# Two helices against a strand of a GNAT acetyltransferase

An isoleucine near the N-terminus offered a greasy foothold on an otherwise largely charged surface of the target, a GNAT family N-acetyltransferase from Parvularculaceae. The binder was a 66-residue minibinder that met this surface with two helices.

Target sequence: MSVILRKTDPQGDAEALHRIYGDAESCRYLPDPHFATVEETVSKLSEWVNGAPQSDWAIVFEGDVVGRVTIYEKPNGVWEIGIMVTPKTRGRGIAVAGCQEAIDRVDAASKPRRIIADIDPDNAGSIALFERLGFKLEGVLRKEWVTHLGVRDTCLYALIDDDPRPWRSA

Starting binder sequence: MDRKEKDEVLDVLAGYLKRMRDIIERIRDAADSGDDEEEEELARQLARLAANFLEDEEYYMRRMAE

Backbone model:
């Protein structure tokens, strides 16, 4: 399975990405609830892209924007990955493929020693995804976040530079 | 990279060019109407889009040459 990553275009991608950010189930484990309008999605995508311009990509599959993947550098040189795909494309390996391509790009460009994923313990789909990518659970941080669901624990997963990238051995 | 993947990359890159042409036309329209705020905003959008195009073009052209 392969996908094409290109830089997120907040205005041009908002309608497609609103299928994620306008969907209550898709936003369940995000800090904020879903957005009511495409215009709100444009505004937030613009804010996110401006905050992390180097590593915010639209996932293109068969000509359609079907997701968004980000890998941004934190102050101490640790990188954090986030991934969202539209509900209709789930279960098809698209999120896995998007993450693989994003990690390959960041590895080639920046060679991070450590990439983390911060995953709500109830988000079984995201946990399965990052475990498939070779991320290892390092701990459960209790009462780490306040989101629209209230106070939440989080699972801290990491992939370090010494860890295998299982998709590269094909 | 296989042929289907190369074609999809070329479509993505062509899409950048189309969006840049559309913004340039809108800059001209804003200038003709004297809308300085709109013109400045569109210029910022064009600069970001062009930078994104150059980065993605460099990445994919390198991969196609391999």
């Amino acid at each position: 399975m392969s996908v094409i990553l290109r830089k997120t275009d907040p205005q041009g991608d908002a309608e497609a990405l609103h299928r994620i950010y306008g969907d209550a189930e898709s936003c369940r484990y995000l800090p904020d609830p879903h957005f009511a309008t495409v215009e709100e999605t444009v505004s937030k995508l613009s804010e996110w892209v401006n905050g992390a311009p180097q590593s915010d990509w639209a996932i293109v599959f068969e000509g359609d924007v079907v997701g968004r993947v980000t890998i941004y550098e934190k102050p101490n040189g640790v990188w954090e990955i986030g991934i969202m795909v539209t509900p209709k494309t789930r279960g098809r390996g698209i999120a896995v493929a998007g993450c693989q391509e994003a990690i390959d790009r960041v590895d080639a460009a920046s060679k991070p020693r450590r990439i983390i994923a911060d995953i709500d313990p109830d988000n079984a789909g995201s946990i399965a995804l990052f475990e498939r990518l070779g991320f290892k659970l390092e701990g459960v941080l209790r009462k780490e976040w306040v989101t629209h669901l209230g106070v939440r624990d989080t699972c801290l997963y990491a992939l370090i530079d010494d860890d295998p990238r299982p998709w590269r051995s094909a | 990279m296989d042929r289907k993947e190369k074609d999809e990359v070329l479509d993505v890159l062509a899409g950048y060019l189309k969006r840049m042409r559309d913004i340039i036309e809108r800059i001209r329209d804003a200038a003709d109407s004297g809308d300085d705020e709109e013109e400045e905003e569109l210029a910022r959008q064009l600069a970001r889009l062009a930078a994104n195009f150059l980065e993605d073009e460099e990445y994919y052209m390198r991969r196609m040459a391999e």

All structures and binding effects described here were predicted by computation, and none was measured.

That isoleucine, I4, lay on a target strand with L5, R6 and K7, near E101 and R105 of a target helix. Each variant carried one binder mutation and was compared with the template, the best design up to that point.

## The first helix beside target I4

The mutation E5R replaced a binder glutamate that only grazed target S2 and I4. It was predicted to improve binding and became the template. The arginine hydrogen-bonded to target S2 and the V3 backbone, packed against I4 and formed a salt bridge with E101. Its reach and positive charge probably outweighed the accompanying loss of contact between binder Y60 and target R105.

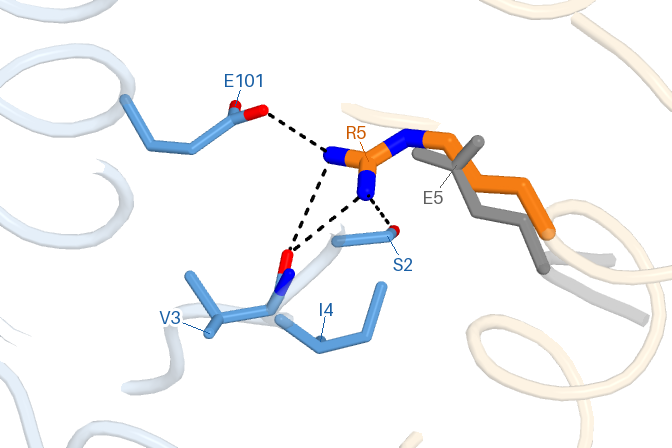
E5R beside target S2, V3, I4 and E101, with the old side chain gray, the new one orange and target residues blue. The close-ups each come from a single predicted structure, whose polar contacts are dashed; the text goes by what most predictions agree on, which may be fewer bonds.

One turn along, binder E8 rested against target I4. The variant E8F scored far below the template, and no reliable bound arrangement emerged. Although phenylalanine generally pairs well with isoleucine, its rigid ring may have been too large for this spot.

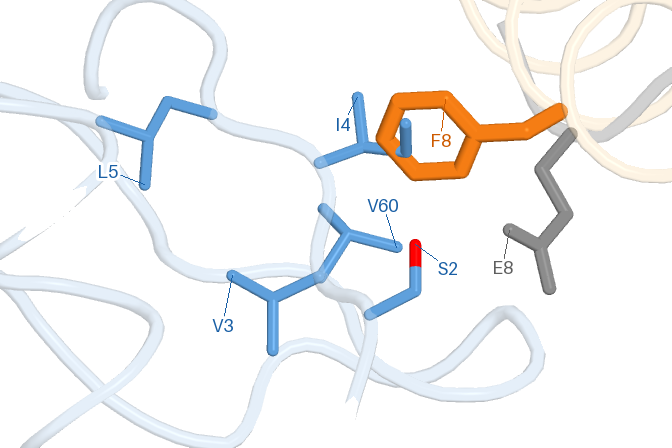
E8F, laid onto the earlier design's pose, with target S2, V3, I4, L5 and V60.

## The second helix across target K7 and R105

Binder Y59 lay against target R105, and Y59G removed that side chain entirely. Predicted binding was sharply reduced, leaving the binder's placement uncertain. Glycine offered the arginine no surface to lean on and may also have loosened the helix.

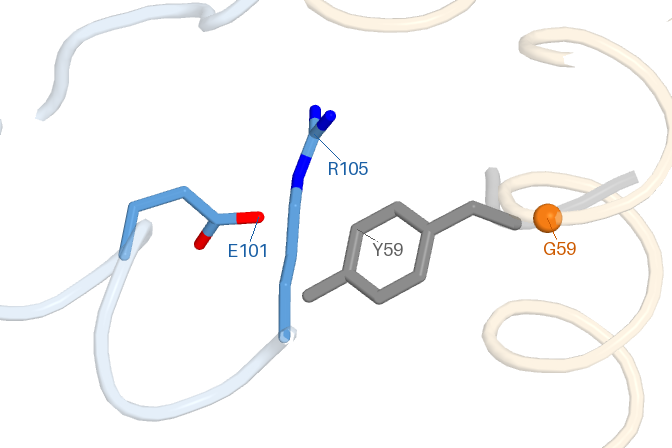
Y59G with target E101 and R105.

Y60M altered the neighboring binder tyrosine, which packed against target I4 and hydrogen-bonded to the L5 backbone. The change was predicted to weaken binding. Methionine merely brushed I4, L5 and R6. Binder Q45 gained contact with target Q11, but binder Y16 lost its hydrogen bond to the target K7 backbone and binder D56 its salt bridge with R105. A flexible chain apparently seated the helix less well than a flat ring.

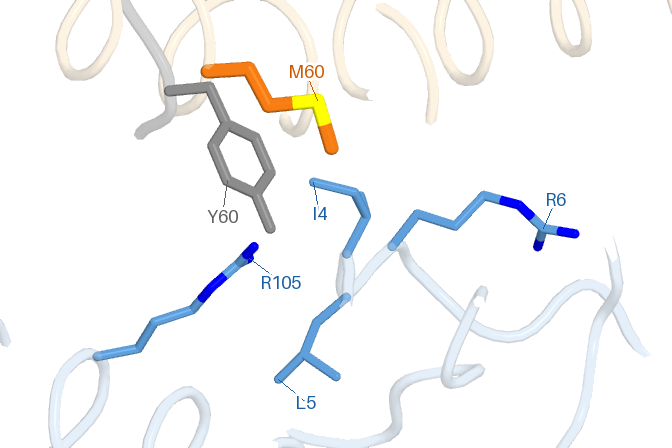
Y60M with target I4, L5, R6 and R105.

Binder E55 formed a salt bridge with target K7. With E55A, predicted binding was reduced. Alanine made no lasting target contact, and the hydrogen bond from binder Y16 also disappeared, although binder Y60 regained one to target R105. The missing charge pair was the likeliest cost.

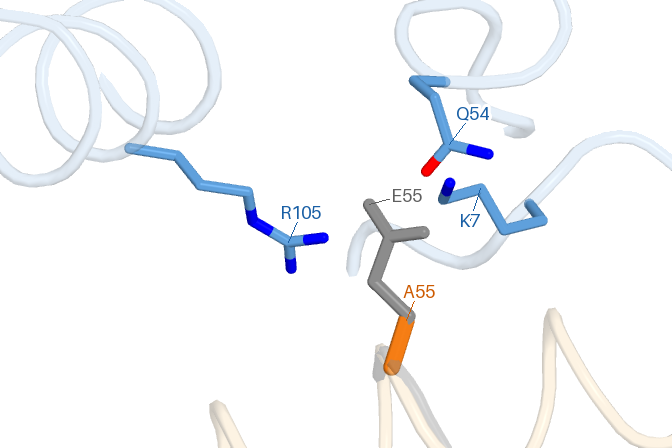
E55A with target K7, Q54 and R105.

Y59D put an acid in place of the binder ring that lay on target R105. This variant scored below the template. The aspartate still touched R105 and added a salt bridge, while on the first helix R19 gained packing with target D9 and Y16 lost it with target R6. Complementary charge seemed only a partial substitute for a broad aromatic face.

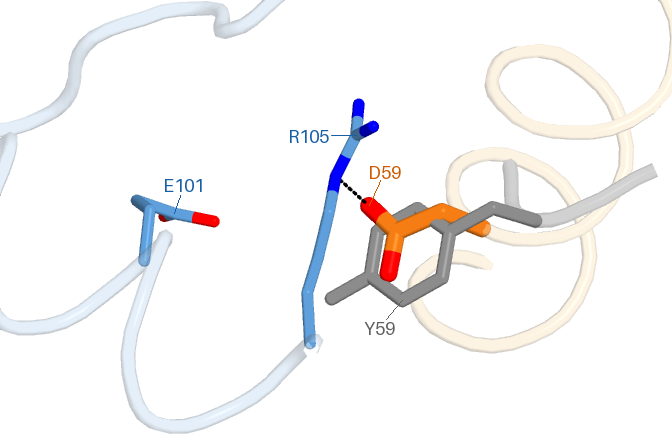
Y59D with target E101 and R105.

E55Q exchanged the binder glutamate paired with target K7 for its neutral amide. The mutation was predicted to impair binding severely, and the complex could not be modelled with confidence. Both replacements at this position pointed to a role for the charge, but the contacts did not explain why glutamine fared worse than alanine.

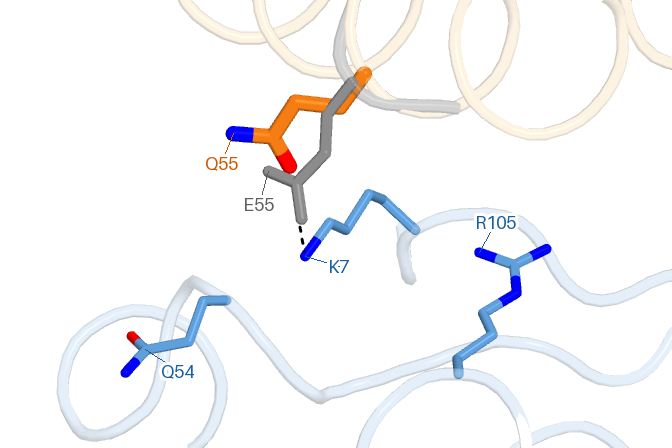
E55Q with target K7, Q54 and R105.

Binder D56 packed against target R6, hydrogen-bonded to the K7 backbone and formed a salt bridge with R105. Its replacement in D56W scored far below the template and gave no dependable pose. Tryptophan presumably crowded this junction while giving up the carboxylate that linked the target's strand and helix.

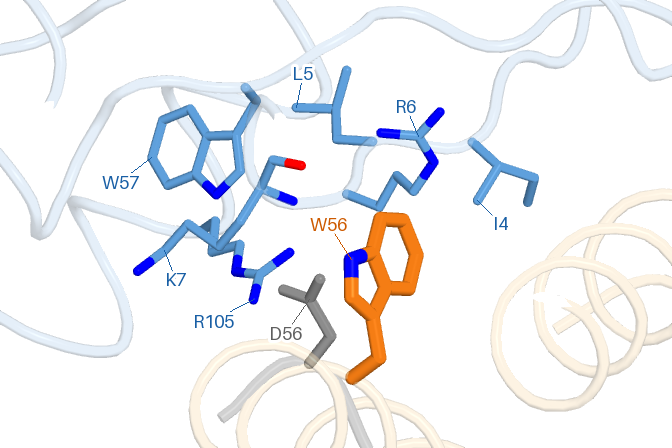
D56W, laid onto the earlier design's pose, with target I4, L5, R6, K7, W57 and R105.

## Along the strand, between target Q11 and S2

Q45R lengthened a binder residue that had no persistent contact with the target. It was predicted to strengthen binding and was carried forward. The arginine packed against target Q11, probably extending the interface through its longer reach. A positive charge may also have suited the neighborhood of target D9.

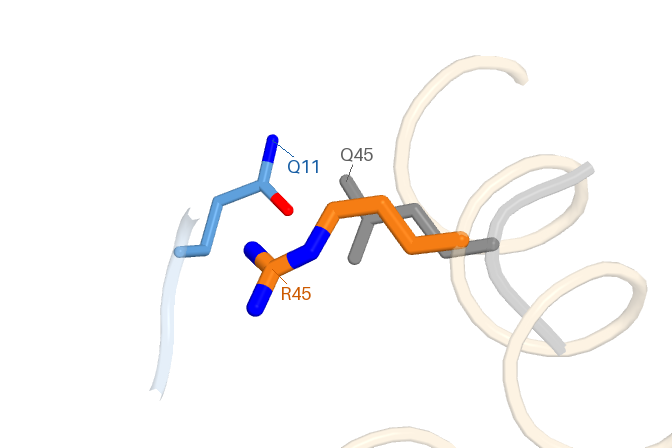
Q45R with target Q11.

At binder position 52, an asparagine packed against target K7. N52Y was predicted to weaken binding greatly, with no convincing placement of the binder. The space beside the lysine may have been too tight for a tyrosine ring.

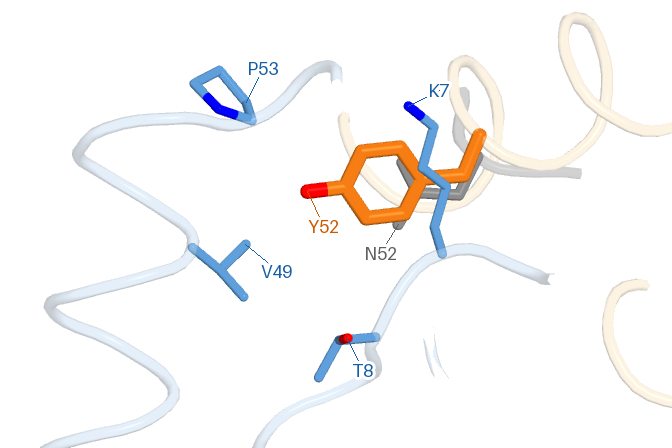
N52Y with target K7, T8, V49 and P53.

R5S shortened the binder arginine that engaged target S2, V3, I4 and E101. Predicted binding fell steeply. Serine only skimmed S2 and I4, and binder D56 lost its salt bridge with target R105. Hydrogen bonds from binder Y59 to E101 and Y60 to R105 returned without making up the difference. Together with the original glutamate, this suggested that position 5 benefited from both length and positive charge.

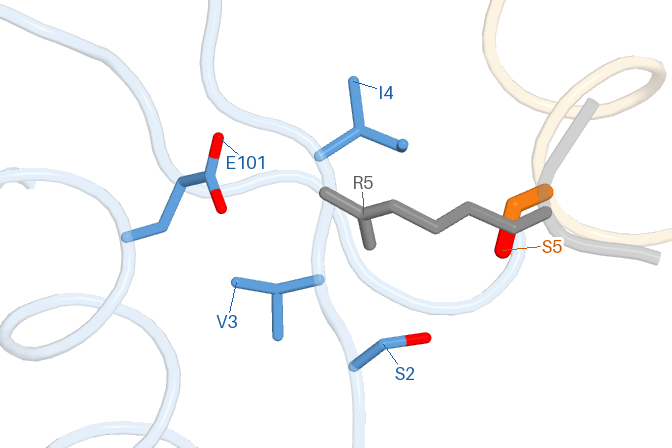
R5S with target S2, V3, I4 and E101.

N52D gave a negative charge to the binder residue resting on target K7, with little change in size. Predicted binding was essentially unchanged, and the template was kept. Aspartate preserved the packing and added a salt bridge with K7, whose benefit may have been offset by the cost of stripping water from the charges.

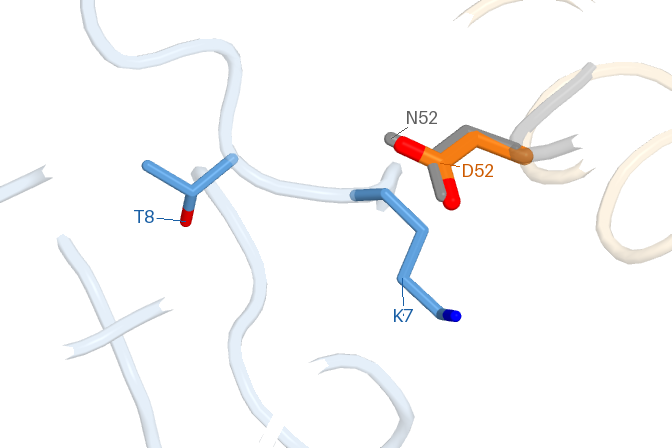
N52D with target K7 and T8.

A47K changed a binder alanine that made no steady contact with the target. The variant scored about level with the template and was not adopted. Lysine likewise found no partner, as expected for a position outside the interface. Binder Y16 lost its hydrogen bond to the target K7 backbone at no evident cost.

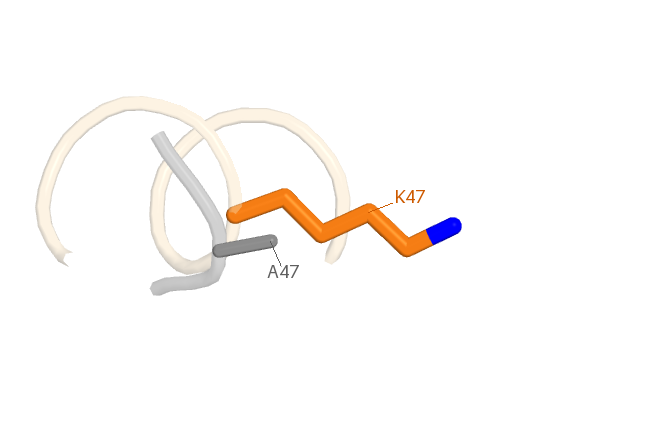
A47K, with no target residue close enough to be drawn.

## The middle of the interface, around target I4 and R6

Y60I placed a branched aliphatic side chain where the binder's tyrosine met target I4 and the L5 backbone. Predicted binding was greatly reduced, and no trustworthy pose was found. As with methionine, hydrophobicity alone seemed insufficient, and the shorter isoleucine may have filled the ring's space even less well.

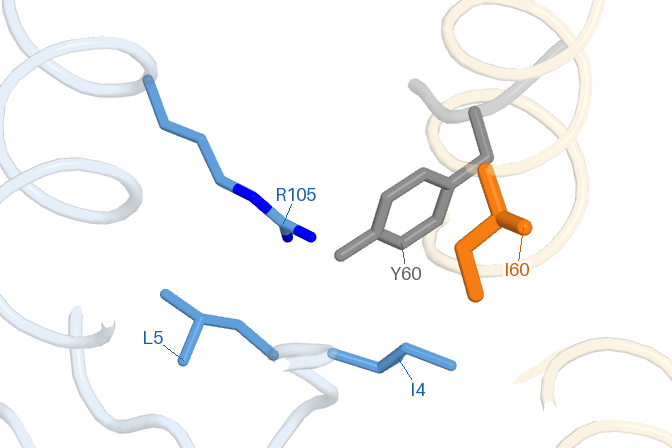
Y60I with target I4, L5 and R105.

E8A trimmed the binder glutamate lying against target I4 to a methyl group. The variant scored above the template and replaced it. Alanine kept the packing against I4, although binder Y16 lost its backbone hydrogen bond. Set beside the phenylalanine result, this suggested a close approach best served by a small, uncharged, helix-favoring residue.

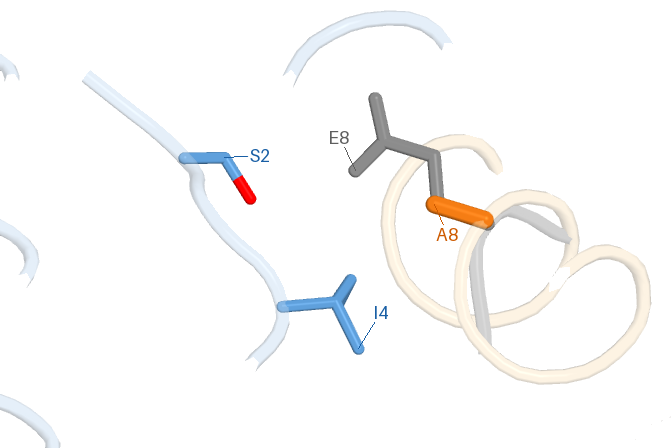
E8A with target S2 and I4.

On this new template, N52D again replaced the binder asparagine packed against target K7. Once more, predicted binding hardly moved, and asparagine stayed. The salt bridge with K7 formed as before, and binder Y16 recovered its hydrogen bond to the K7 backbone. Compact size appeared to matter more here than charge.

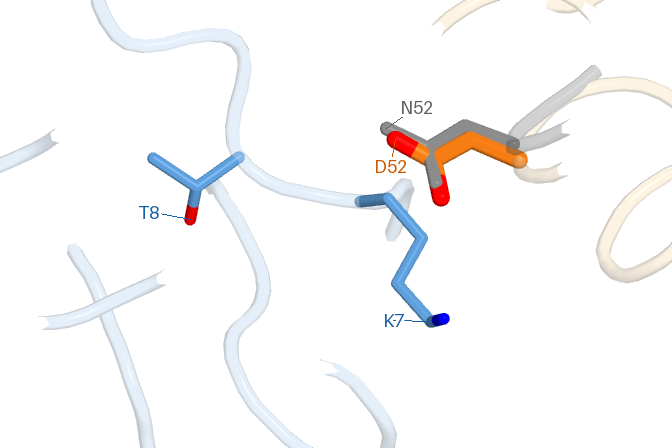
N52D in the E8A background, with target K7 and T8.

By this stage, binder Y16 simply packed against target R6. Y16Q was predicted to improve binding and became the template. Glutamine maintained the R6 contact, while binder R19 gained a salt bridge with target D13, along with packing and a backbone hydrogen bond at G12. Removing the ring may have let this neighboring arginine settle against the target.

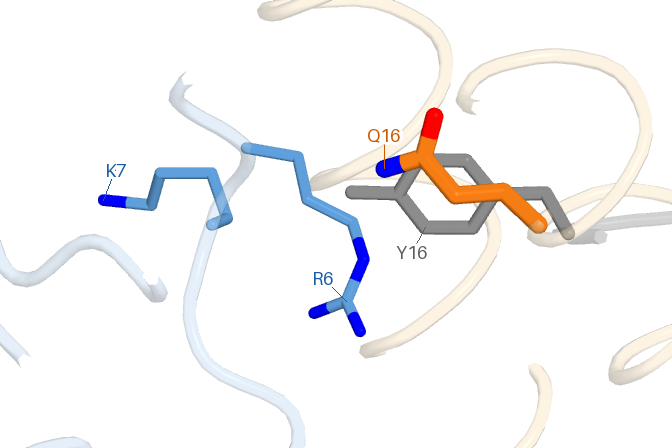
Y16Q with target R6 and K7.

Y60F removed only the hydroxyl from the binder tyrosine that contacted target I4 and the L5 backbone. It made no clear difference to predicted binding, so tyrosine remained. Phenylalanine still packed against I4, although the L5 hydrogen bond was gone, as was the salt bridge from binder D56 to target R105. The ring therefore seemed to be what methionine and isoleucine had lacked.

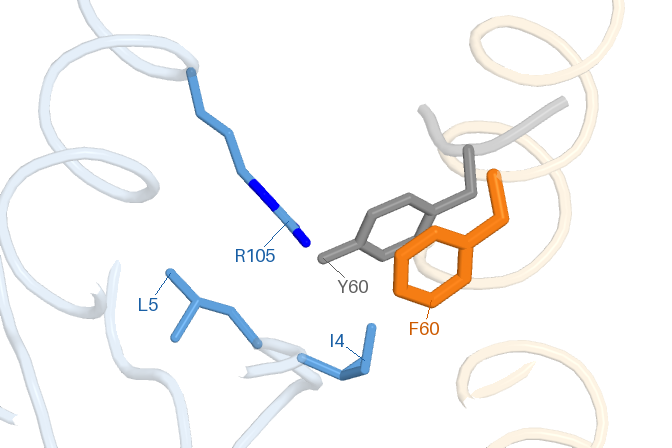
Y60F with target I4, L5 and R105.

## The face of target R105

Y59N substituted a small amide for the binder tyrosine covering target R105. It scored far below the template, without a well-defined bound position. Like glycine, asparagine lacked both the ring and the charge that may have partly compensated in aspartate.

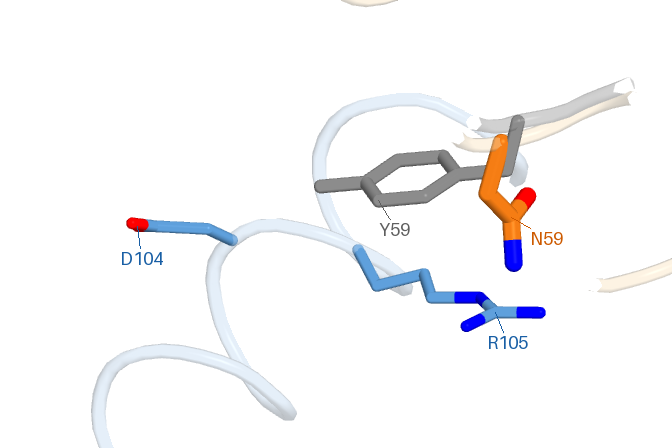
Y59N, laid onto the earlier design's pose, with target D104 and R105.

## What the site asked of a binder

The best design combined E5R, Q45R, E8A and Y16Q. It scored far above the starting binder, and its interface was predicted with confidence.

Final binder sequence: MDRKRKDAVLDVLAGQLKRMRDIIERIRDAADSGDDEEEEELARRLARLAANFLEDEEYYMRRMAE

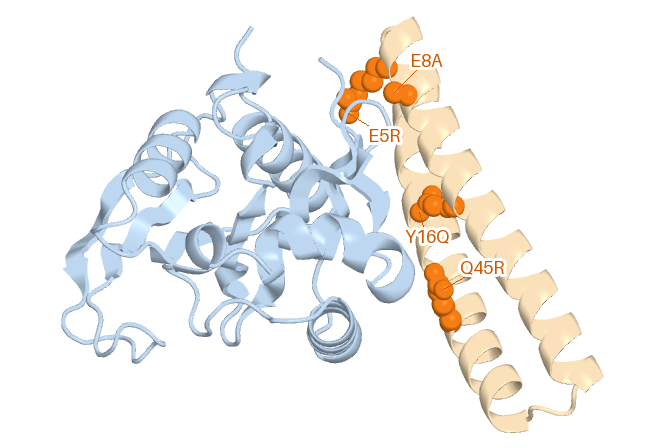
The final complex, with the target pale blue, the binder pale orange and side chains that differ from the start shown as orange spheres.

The predictions favored nonpolar packing around target I4, supplied by binder A8, V9, V12 and an aromatic ring at position 60, either tyrosine or phenylalanine. On the second helix they preferred tyrosine at 59 against target R105, aspartate at 56 between the K7 backbone and R105, and a compact asparagine or aspartate at 52. Glutamate was also preferred at 55, although its salt bridge with K7 was not seen in the final model.

Around the rim, the predictions favored arginines that reached target acids: binder R5 to E101, R19 to D9 and D13, and R45 to D9 in the final complex. Glutamine suited position 16, beside R19. They disfavored large rings at binder positions 8, 52 and 56, loss of the rings at 59 and 60, a neutral residue at 55 and a short one at 5. An added salt bridge did not by itself improve predicted binding, and it did not make up for lost aromatic packing.